Q: A phenylalanine on a loop stands out in the site on this target, LolD, the ATP-binding protein of the lipoprotein-releasing system.

The target sequence: MSNPTPIVANSLCFSFGNGELQKQILFDICFSVEAGEIVFLTGPSGSGKTTLLTLIGGLRQVQEGELTVLEHSLHQATESELVSLRKQIGFIFQQHNLLPFLTAAQNVELMLEMQGLVSSNEIVSRSAEALAAVGLSDRMRHEPSGLSGGQRQRVAIARALVGNPSLILADEPTAALDSKSGRSIVDLLKKLARERGVPILMVTHDSRVLDIAERIIEMEDGRIKDSSALSKASE

The starting nanobody: EVQLVESGGGLVQPGRSLTLSCAASGFTFSLYVMGWYRQAPGKQRELVAAIYDGGTFYADSVKGRFTISRDNAKNSIYLQMNSLRPEDTALYYCAAQDAYLSNEVYWGQGTQVTVSS

Structure prediction before any mutation:
């Protein structure tokens, strides 16, 4: 019943480049996300939000400090351990990142194929159920080019959830959508994640969806502003 | 800089086999969906096979005849092409797409496969 804390960062630092070209992006990052929480990570462009998200998602190697995600210590994680972590995470990106040569159904099936835990027949049936849950039963055979931007993000939500992830990471999921479509996408993601008890960490600057967060963490210049006990921002 | 270099193309008779190789550099190999595409003259480029983190996809026209594989230590993918048909004649491209961070697809220069008697 009680799950361990999904994300814990202590004194996490990160730099791009080497030698004279090295540029530090993250400075002494400390924060946590609790089981079942919906947390938004906000701040100006260039504050390090996406870099932090990629470290948490096991998409970039941790250099310095401590980062534990879904009970994986990432400080000295092997590539094999990072691969194992990514299988437990549902990713949603601003540009959906659907594979253009696969149908909607095949894009959703990809997650189950990557996990390697279920039979081919079960992959097909679970993927169809996931697309039904996002209202796309009639679009399963469409490639992304035949889908609207909102429909593509719904496929990305289905893909993120079909593998029963333990954590959802979303990076600017509404930035390429109009206001109504963007709100609809975040409401759908929240609904489906709540039904499964899955915590969400979302990078966003879209003020129109901030009321959905249970907690808001603000970043500036590669640092988290004193927010270790931060509640939802009051406006 | 991302680089993809294909090799192993050539002229072969129908019914024979050929193995294509693609060496990749300039990116974190495990984060990419790797694949083979082909383009016949006057046709659109089409997917042949893709591989990602242990999973594979195949175009229906090659399923059962072609096998994609990867070697993470050598940053390479391979396409074993069996029971080749004249319809498989095309310029074959290695491709890499970051499934997590961007929509960009990186392409090799291609290797020609010609199947004729």
């Amino acid at each position: 019943m009680s799950n361990p804390t999904p994300i814990v960062a202590n004194s996490l630092c990160f730099s791009f480049g080497n030698g004279e070209l090295q540029k530090q992006i993250l400075f002494d990052i400390c924060f946590s996300v609790e089981a079942g929480e919906i947390v938004f990570l906000t701040g100006p462009s260039g504050s390090g939000k996406t870099t932090l998200l990629t470290l948490i998602g096991g998409l970039r190697q941790v250099q310095e400090g401590e980062l534990t995600v879904l009970e994986h210590s990432l400080h000295q994680a092997t590539e094999s351990e990072l691969v194992s972590l990514r299988k437990q995470i549902g990713f949603i990106f601003q540009q959906h990142n659907l594979l253009p040569f696969l149908t909607a159904a095949q894009n959703v099936e990809l997650m189950l194929e990557m996990q390697g835990l279920v039979s081919s027949n079960e992959i097909v049936s679970r993927s169809a159920e996931a697309l039904a849950a996002v209202g796309l039963s009639d679009r399963m055979r469409h490639e992304p080019s035949g889908l609207s931007g909102g429909q593509r993000q719904r496929v990305a939500i289905a893909r993120a959830l079909v593998g029963n992830p333990s954590l959802i990471l979303a990076d600017e999921p509404t930035a390429a959508l109009d206001s109504k479509s963007g709100r609809s996408i975040v409401d759908l993601l929240k609904k489906l994640a709540r039904e499964r008890g899955v915590p969400i960490l979302m990078v966003t600057h879209d003020s129109r969806v901030l009321d959905i967060a249970e907690r808001i963490i603000e970043m500036e210049d590669g640092r988290i502003k004193d927010s270790s006990a931060l509640s939802k921002a009051s406006e | 800089e991302v680089q993809l270099v294909e090799s192993g193309g050539g002229l072969v008779q129908p019914g024979r086999s050929l193995t294509l190789s693609c060496a990749a550099s300039g990116f974190t190999f495990s984060l990419y969906v790797m694949g083979w595409y082909r383009q016949a003259p006057g046709k659109q480029r089409e997917l042949v096979a893709a591989i990602y983190d242990g999973g594979t996809f195949y175009a229906d026209s090659v399923k059962g005849r072609f096998t994609i594989s990867r070697d993470n230590a050598k940053n390479s993918i391979y396409l074993q092409m069996n029971s080749l048909r004249p319809e498989d004649t095309a310029l074959y491209y290695c491709a890499a797409q970051d499934a997590y961070l961007s929509n960009e697809v990186y392409w090799g220069q291609g290797t020609q496969v010609t199947v004729s008697s």

How do they meet?

A: That residue, target Phe101, lies against the binder's framework residues Tyr37 and Leu47. Binder Phe57 in CDR2 rests near target Leu110, and binder Tyr100 in CDR3 meets a hydrophobic patch around target Phe93. Numbering is sequential along each chain, not an antibody scheme. All structures and outcomes here are computed, not measured, and real binding may differ.

Q: Is replacing binder tyrosine 52 to leucine, aspartate 53 to methionine and tyrosine 100 to valine an upgrade?

A: No, a predicted downgrade. Originally, binder Tyr52 touches target Met114, Asp53 grazes the surface, and Tyr100 covers target Leu59, Phe91 and Phe93. Losing two rings may cost packing, but the variant has no reliable pose to confirm this.

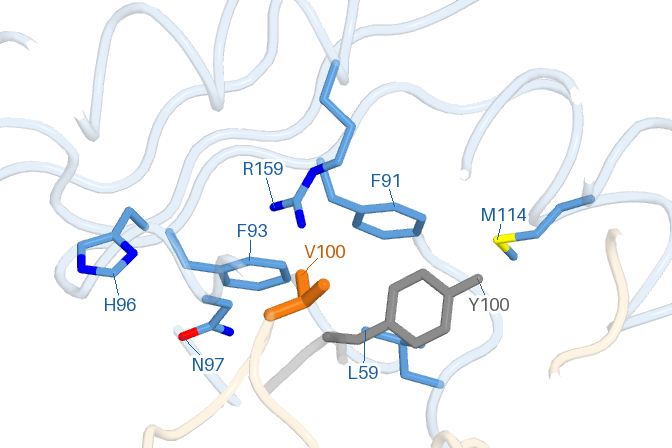
Tyrosine 100 to valine, overlaid on the earlier pose, with the old side chain gray, the new orange, and target residues including Leu59 and Phe93 blue. These views use one predicted model apiece and draw its polar contacts as dashes; only those that persist from model to model count as bonds in the text.

Q: Can leucine 31 to threonine, tyrosine 100 to arginine and asparagine 103 to aspartate out-bind the start?

A: No, the variant is predicted to fall short. Binder Leu31 and Tyr100 both meet target Leu59 beforehand, while Asn103 makes little contact. Polar replacements may suit that greasy patch poorly, though their placement is uncertain.

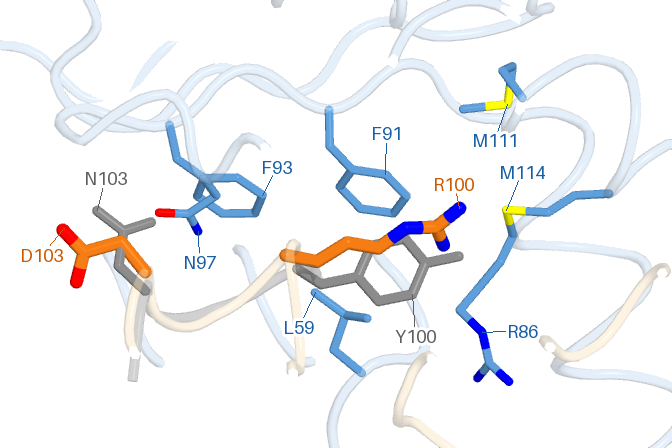
Tyrosine 100 to arginine and asparagine 103 to aspartate, with target Leu59, Phe93 and Asn97.

Q: Do glutamine 97 to tyrosine, tyrosine 100 to histidine and serine 102 to glutamine make a poorer binder?

A: Yes, a poorer one in the model. In the start, binder Gln97 leans on target Leu99 and binder Ser102 brushes target Asn97. Again no dependable pose emerges. These three trials all remove binder Tyr100, suggesting it matters, though none isolates it.

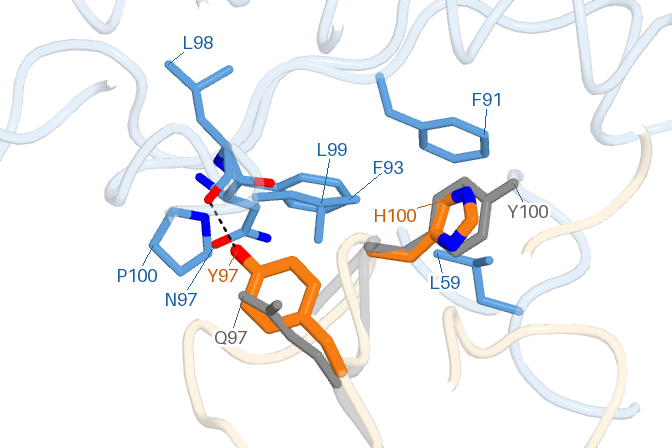
Tyrosine 100 to histidine and glutamine 97 to tyrosine, with target Phe93, Asn97 and Leu99.

Q: With phenylalanine 57 to isoleucine, does the binder become less sticky?

A: No, it is predicted to become far stickier, and this is now the working design. Isoleucine keeps target Gln106 and Leu110, trading Leu102 and Glu113 for Glu109. Elsewhere, binder Asp53 gains a salt bridge to target Lys87, and binder Tyr100 and Asn103 reach target Arg86 and Asn97 respectively, while binder Leu31 leaves target Leu59. The smaller, branched side chain may seat the nanobody better against the helix.

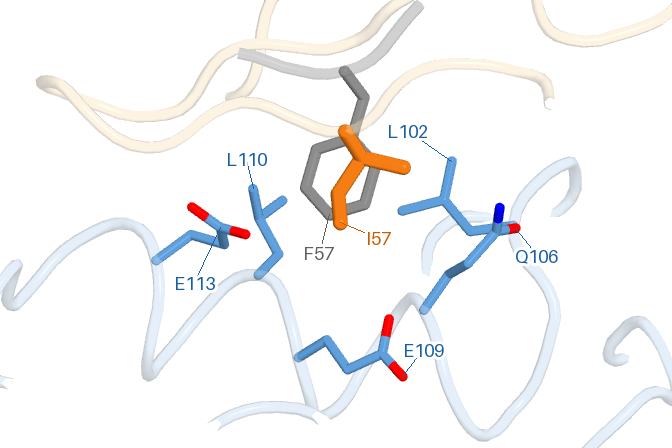
Phenylalanine 57 to isoleucine, with target Gln106, Glu109 and Leu110.

Q: After valine 105 to tyrosine, does binding go down?

A: Yes, predicted binding drops sharply. Either side chain touches target Pro100, but binder Asp53 loses its salt bridge, binder Leu47 loses target Leu102, and binder Ile57 shifts from target Gln106 to Leu102. The bulkier ring may nudge the whole binder aside.

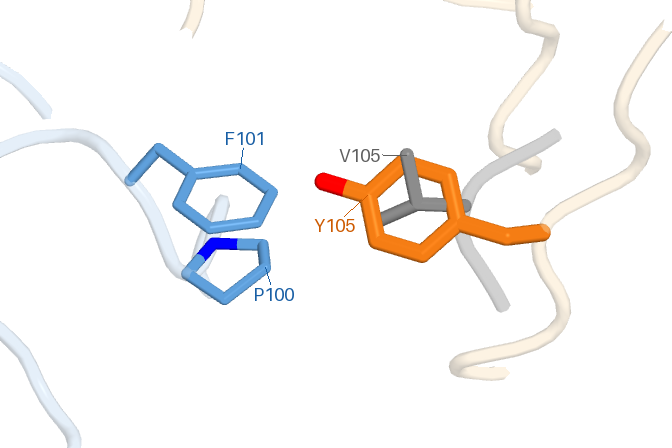
Valine 105 to tyrosine, with target Pro100 and Phe101.

Q: Is valine 33 to tyrosine worth it?

A: Probably, yes. A gain is predicted, and Tyr33 joins the working design. Both side chains contact target Leu99 and Leu110, and binder Asn103 loses hydrogen bonds to the backbone of target Gln95 and Asn97, so the contacts do not explain the gain.

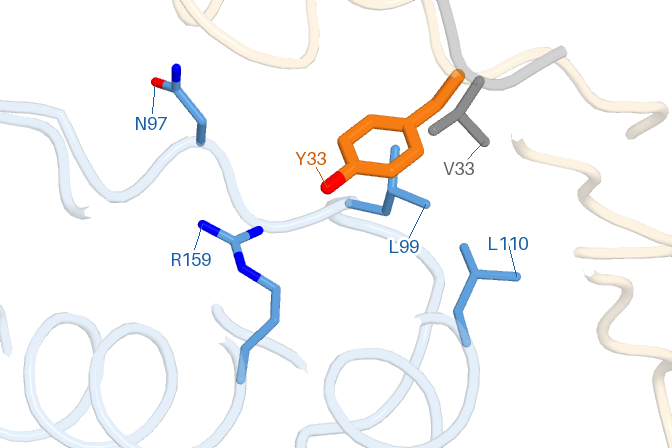
Valine 33 to tyrosine, with target Leu99 and Leu110.

Q: Are tyrosine 52 to leucine, leucine 101 to proline and serine 102 to threonine an upgrade?

A: No, a large predicted downgrade. Binder Tyr52 spans target Leu110 and Met114, whereas leucine reaches only Met114. Binder Pro101 has no steady contact and Val105 loses target Pro100, although binder Thr102 adds a backbone hydrogen bond to target Asn97. The missing ring is one plausible cause.

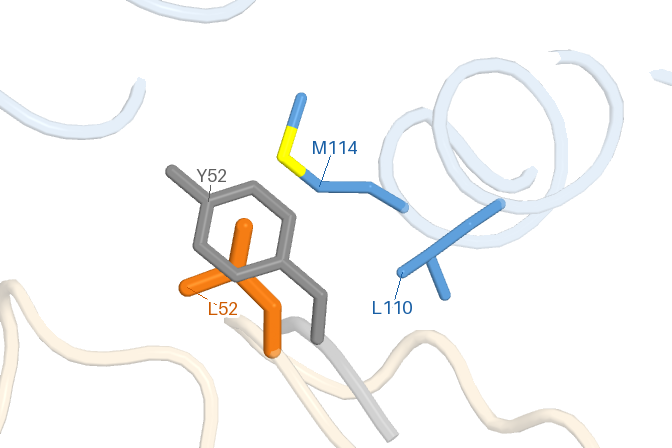
Tyrosine 52 to leucine, with target Leu110 and Met114.

Q: Can serine 30 to threonine out-bind the working design?

A: No, the prediction is roughly a tie, so serine stays. Both residues hydrogen-bond to target Glu79, and the extra methyl seems to add nothing.

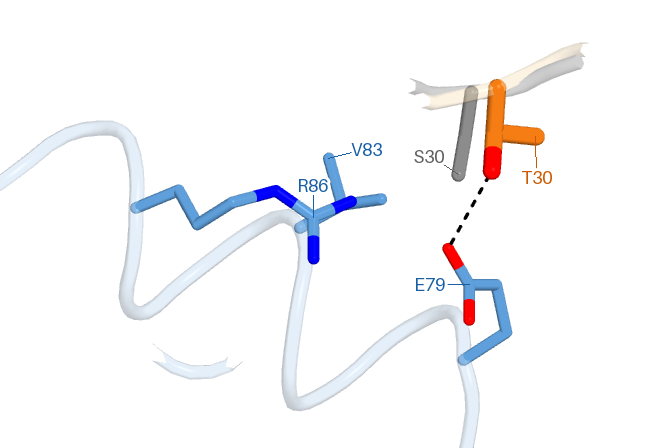
Serine 30 to threonine, with target Glu79, Val83 and Arg86.

Q: Does alanine 99 to methionine make a poorer binder?

A: Yes, it is expected to. Alanine only grazes target Phe93 and Asn97, while methionine reaches target Met111. Binder Ser30 gains packing against target Glu79, but binder Asp53 loses target Met114. Accommodating the longer chain may disturb the surrounding fit.

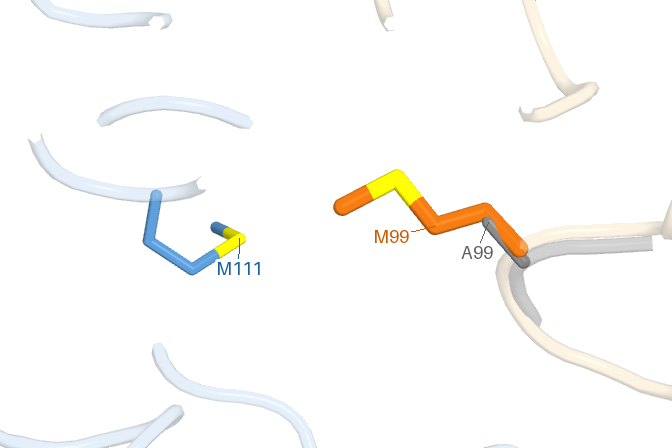
Alanine 99 to methionine, with target Met111.

Q: With leucine 31 to isoleucine, tyrosine 33 to histidine and tyrosine 52 to tryptophan, is the binder less sticky?

A: Yes, far less in the model. Binder residue 31 nearly lets go of target Arg86, residue 33 loses target Leu110, and the salt bridge to target Lys87 breaks. Tryptophan adds contact with target Arg159, apparently without compensating.

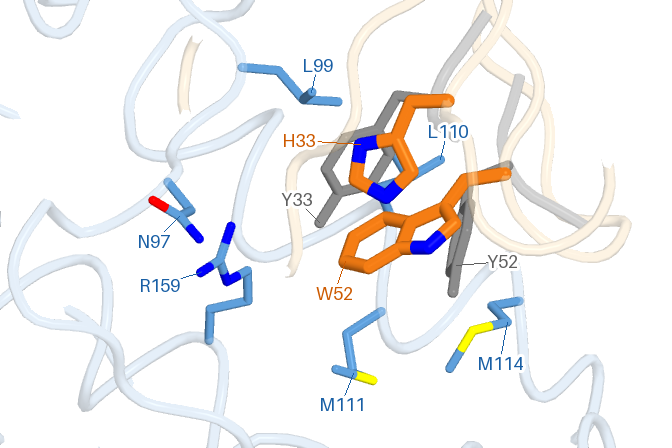
Tyrosine 52 to tryptophan and tyrosine 33 to histidine, with target Leu99, Leu110, Met114 and Arg159.

Q: After leucine 31 to tyrosine, does binding go down?

A: Yes, computed binding falls. Tyrosine keeps leucine's contact with target Arg86, and also touches target Leu59 and hydrogen-bonds to its backbone. These added contacts leave the decline unexplained.

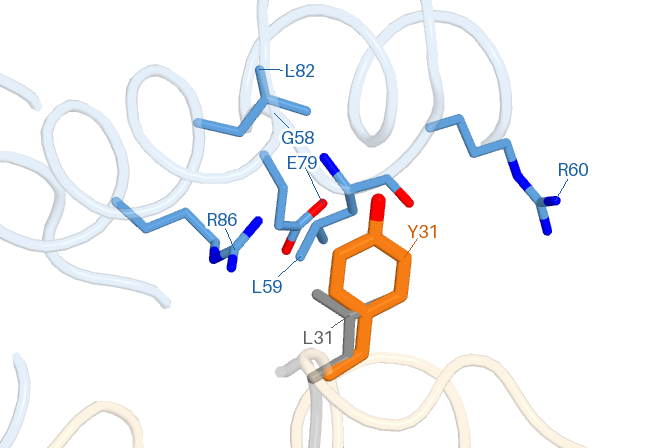
Leucine 31 to tyrosine, with target Leu59 and Arg86.

Q: Are tyrosine 33 to valine, glycine 55 to alanine and alanine 99 to proline worth it?

A: Probably not; binding is predicted to fall. Binder Ala55 settles against target Glu113 and Met114, binder Asn103 gains hydrogen bonds to target Asn97, and the proline makes only faint contact. However, binder residue 33 loses target Leu110, and binder Asp53 loses target Met114. Undoing the earlier favorable replacement at 33 may contribute.

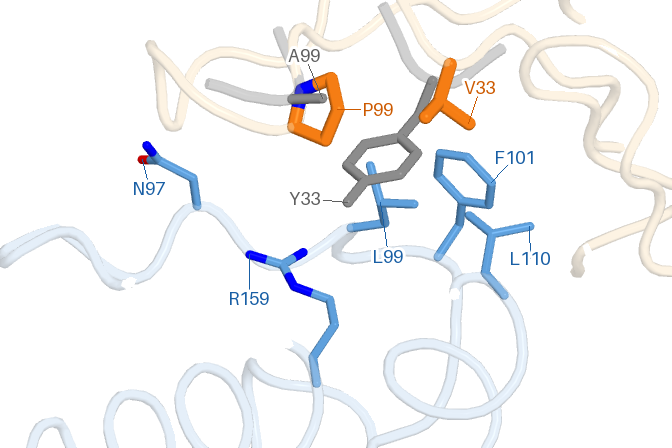
Tyrosine 33 to valine and alanine 99 to proline, with target Asn97, Leu99 and Leu110.

Q: Are tyrosine 52 to isoleucine, glycine 55 to phenylalanine and isoleucine 57 to serine an upgrade?

A: No, a steep predicted downgrade. All three positions face the target helix carrying Leu110 in the working design. Shrinking two side chains and inserting a ring between them could spoil that fit, but the variant cannot be placed with confidence.

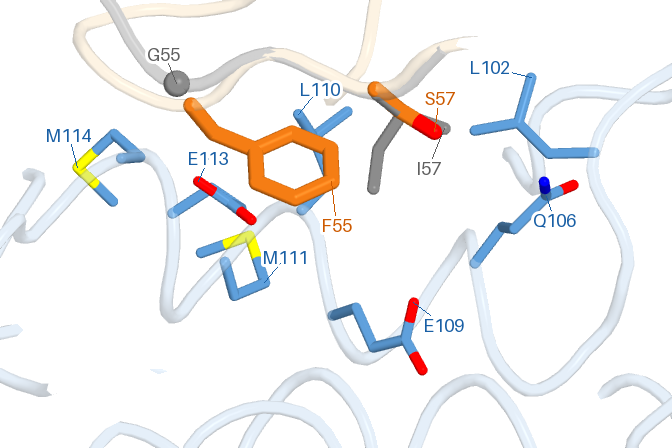
Isoleucine 57 to serine and glycine 55 to phenylalanine, overlaid on the earlier pose, with target Gln106, Leu110 and Met114.

Q: Can tyrosine 33 to alanine, alanine 99 to methionine and leucine 101 to proline out-bind the working design?

A: Yes, the variant is predicted to, and all three replacements are kept. Binder Ala33 retains target Leu99 but not Leu110. Binder Met99 now lies against target Asn97 and Leu99, with a backbone hydrogen bond to Asn97, while the proline just skims target Thr50. Binder Asp53 switches its salt bridge from target Lys87 to Arg86, which binder Leu31 and Tyr100 release, and Tyr100 gains target Thr50 and Thr54.

Methionine alone is unfavorable, so context matters. Perhaps the small Ala33 makes room for it beside target Leu99, though no trial isolates that pairing.

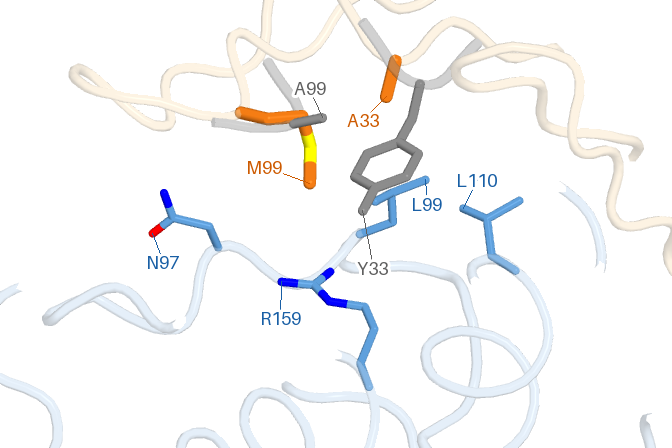
Tyrosine 33 to alanine and alanine 99 to methionine, with target Asn97, Leu99 and Leu110.

Q: Which design comes out best overall?

A: That one, carrying Ala33, Ile57, Met99 and Pro101. It is predicted to bind far better than the start, with a confidently modelled interface.

Its sequence: EVQLVESGGGLVQPGRSLTLSCAASGFTFSLYAMGWYRQAPGKQRELVAAIYDGGTIYADSVKGRFTISRDNAKNSIYLQMNSLRPEDTALYYCAAQDMYPSNEVYWGQGTQVTVSS

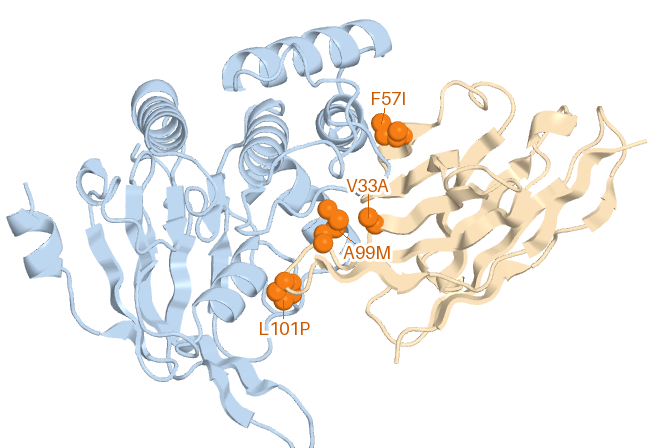
The whole final complex, with the target pale blue, the binder pale orange and side chains that differ from the start as orange spheres.

Q: What does this target want from a binder?

A: The predictions favor a largely aromatic and hydrophobic cradle for target Phe101, supplied by binder Tyr37, Arg45, Leu47 and Trp107, which no trial varies. Along the target's Leu110 helix, they favor isoleucine over phenylalanine at binder position 57, with Tyr52 retained. Binder Tyr100 covers target Leu59 and Phe93, an acid at 53 pairs with target Arg86 or Lys87, and a small hydroxyl at 30 serves target Glu79.

Binder positions 33 and 99 seem best with one large and one small side chain. The predictions disfavor tyrosine at 31 or 105, and every tested combination that removes binder Tyr52 or Tyr100.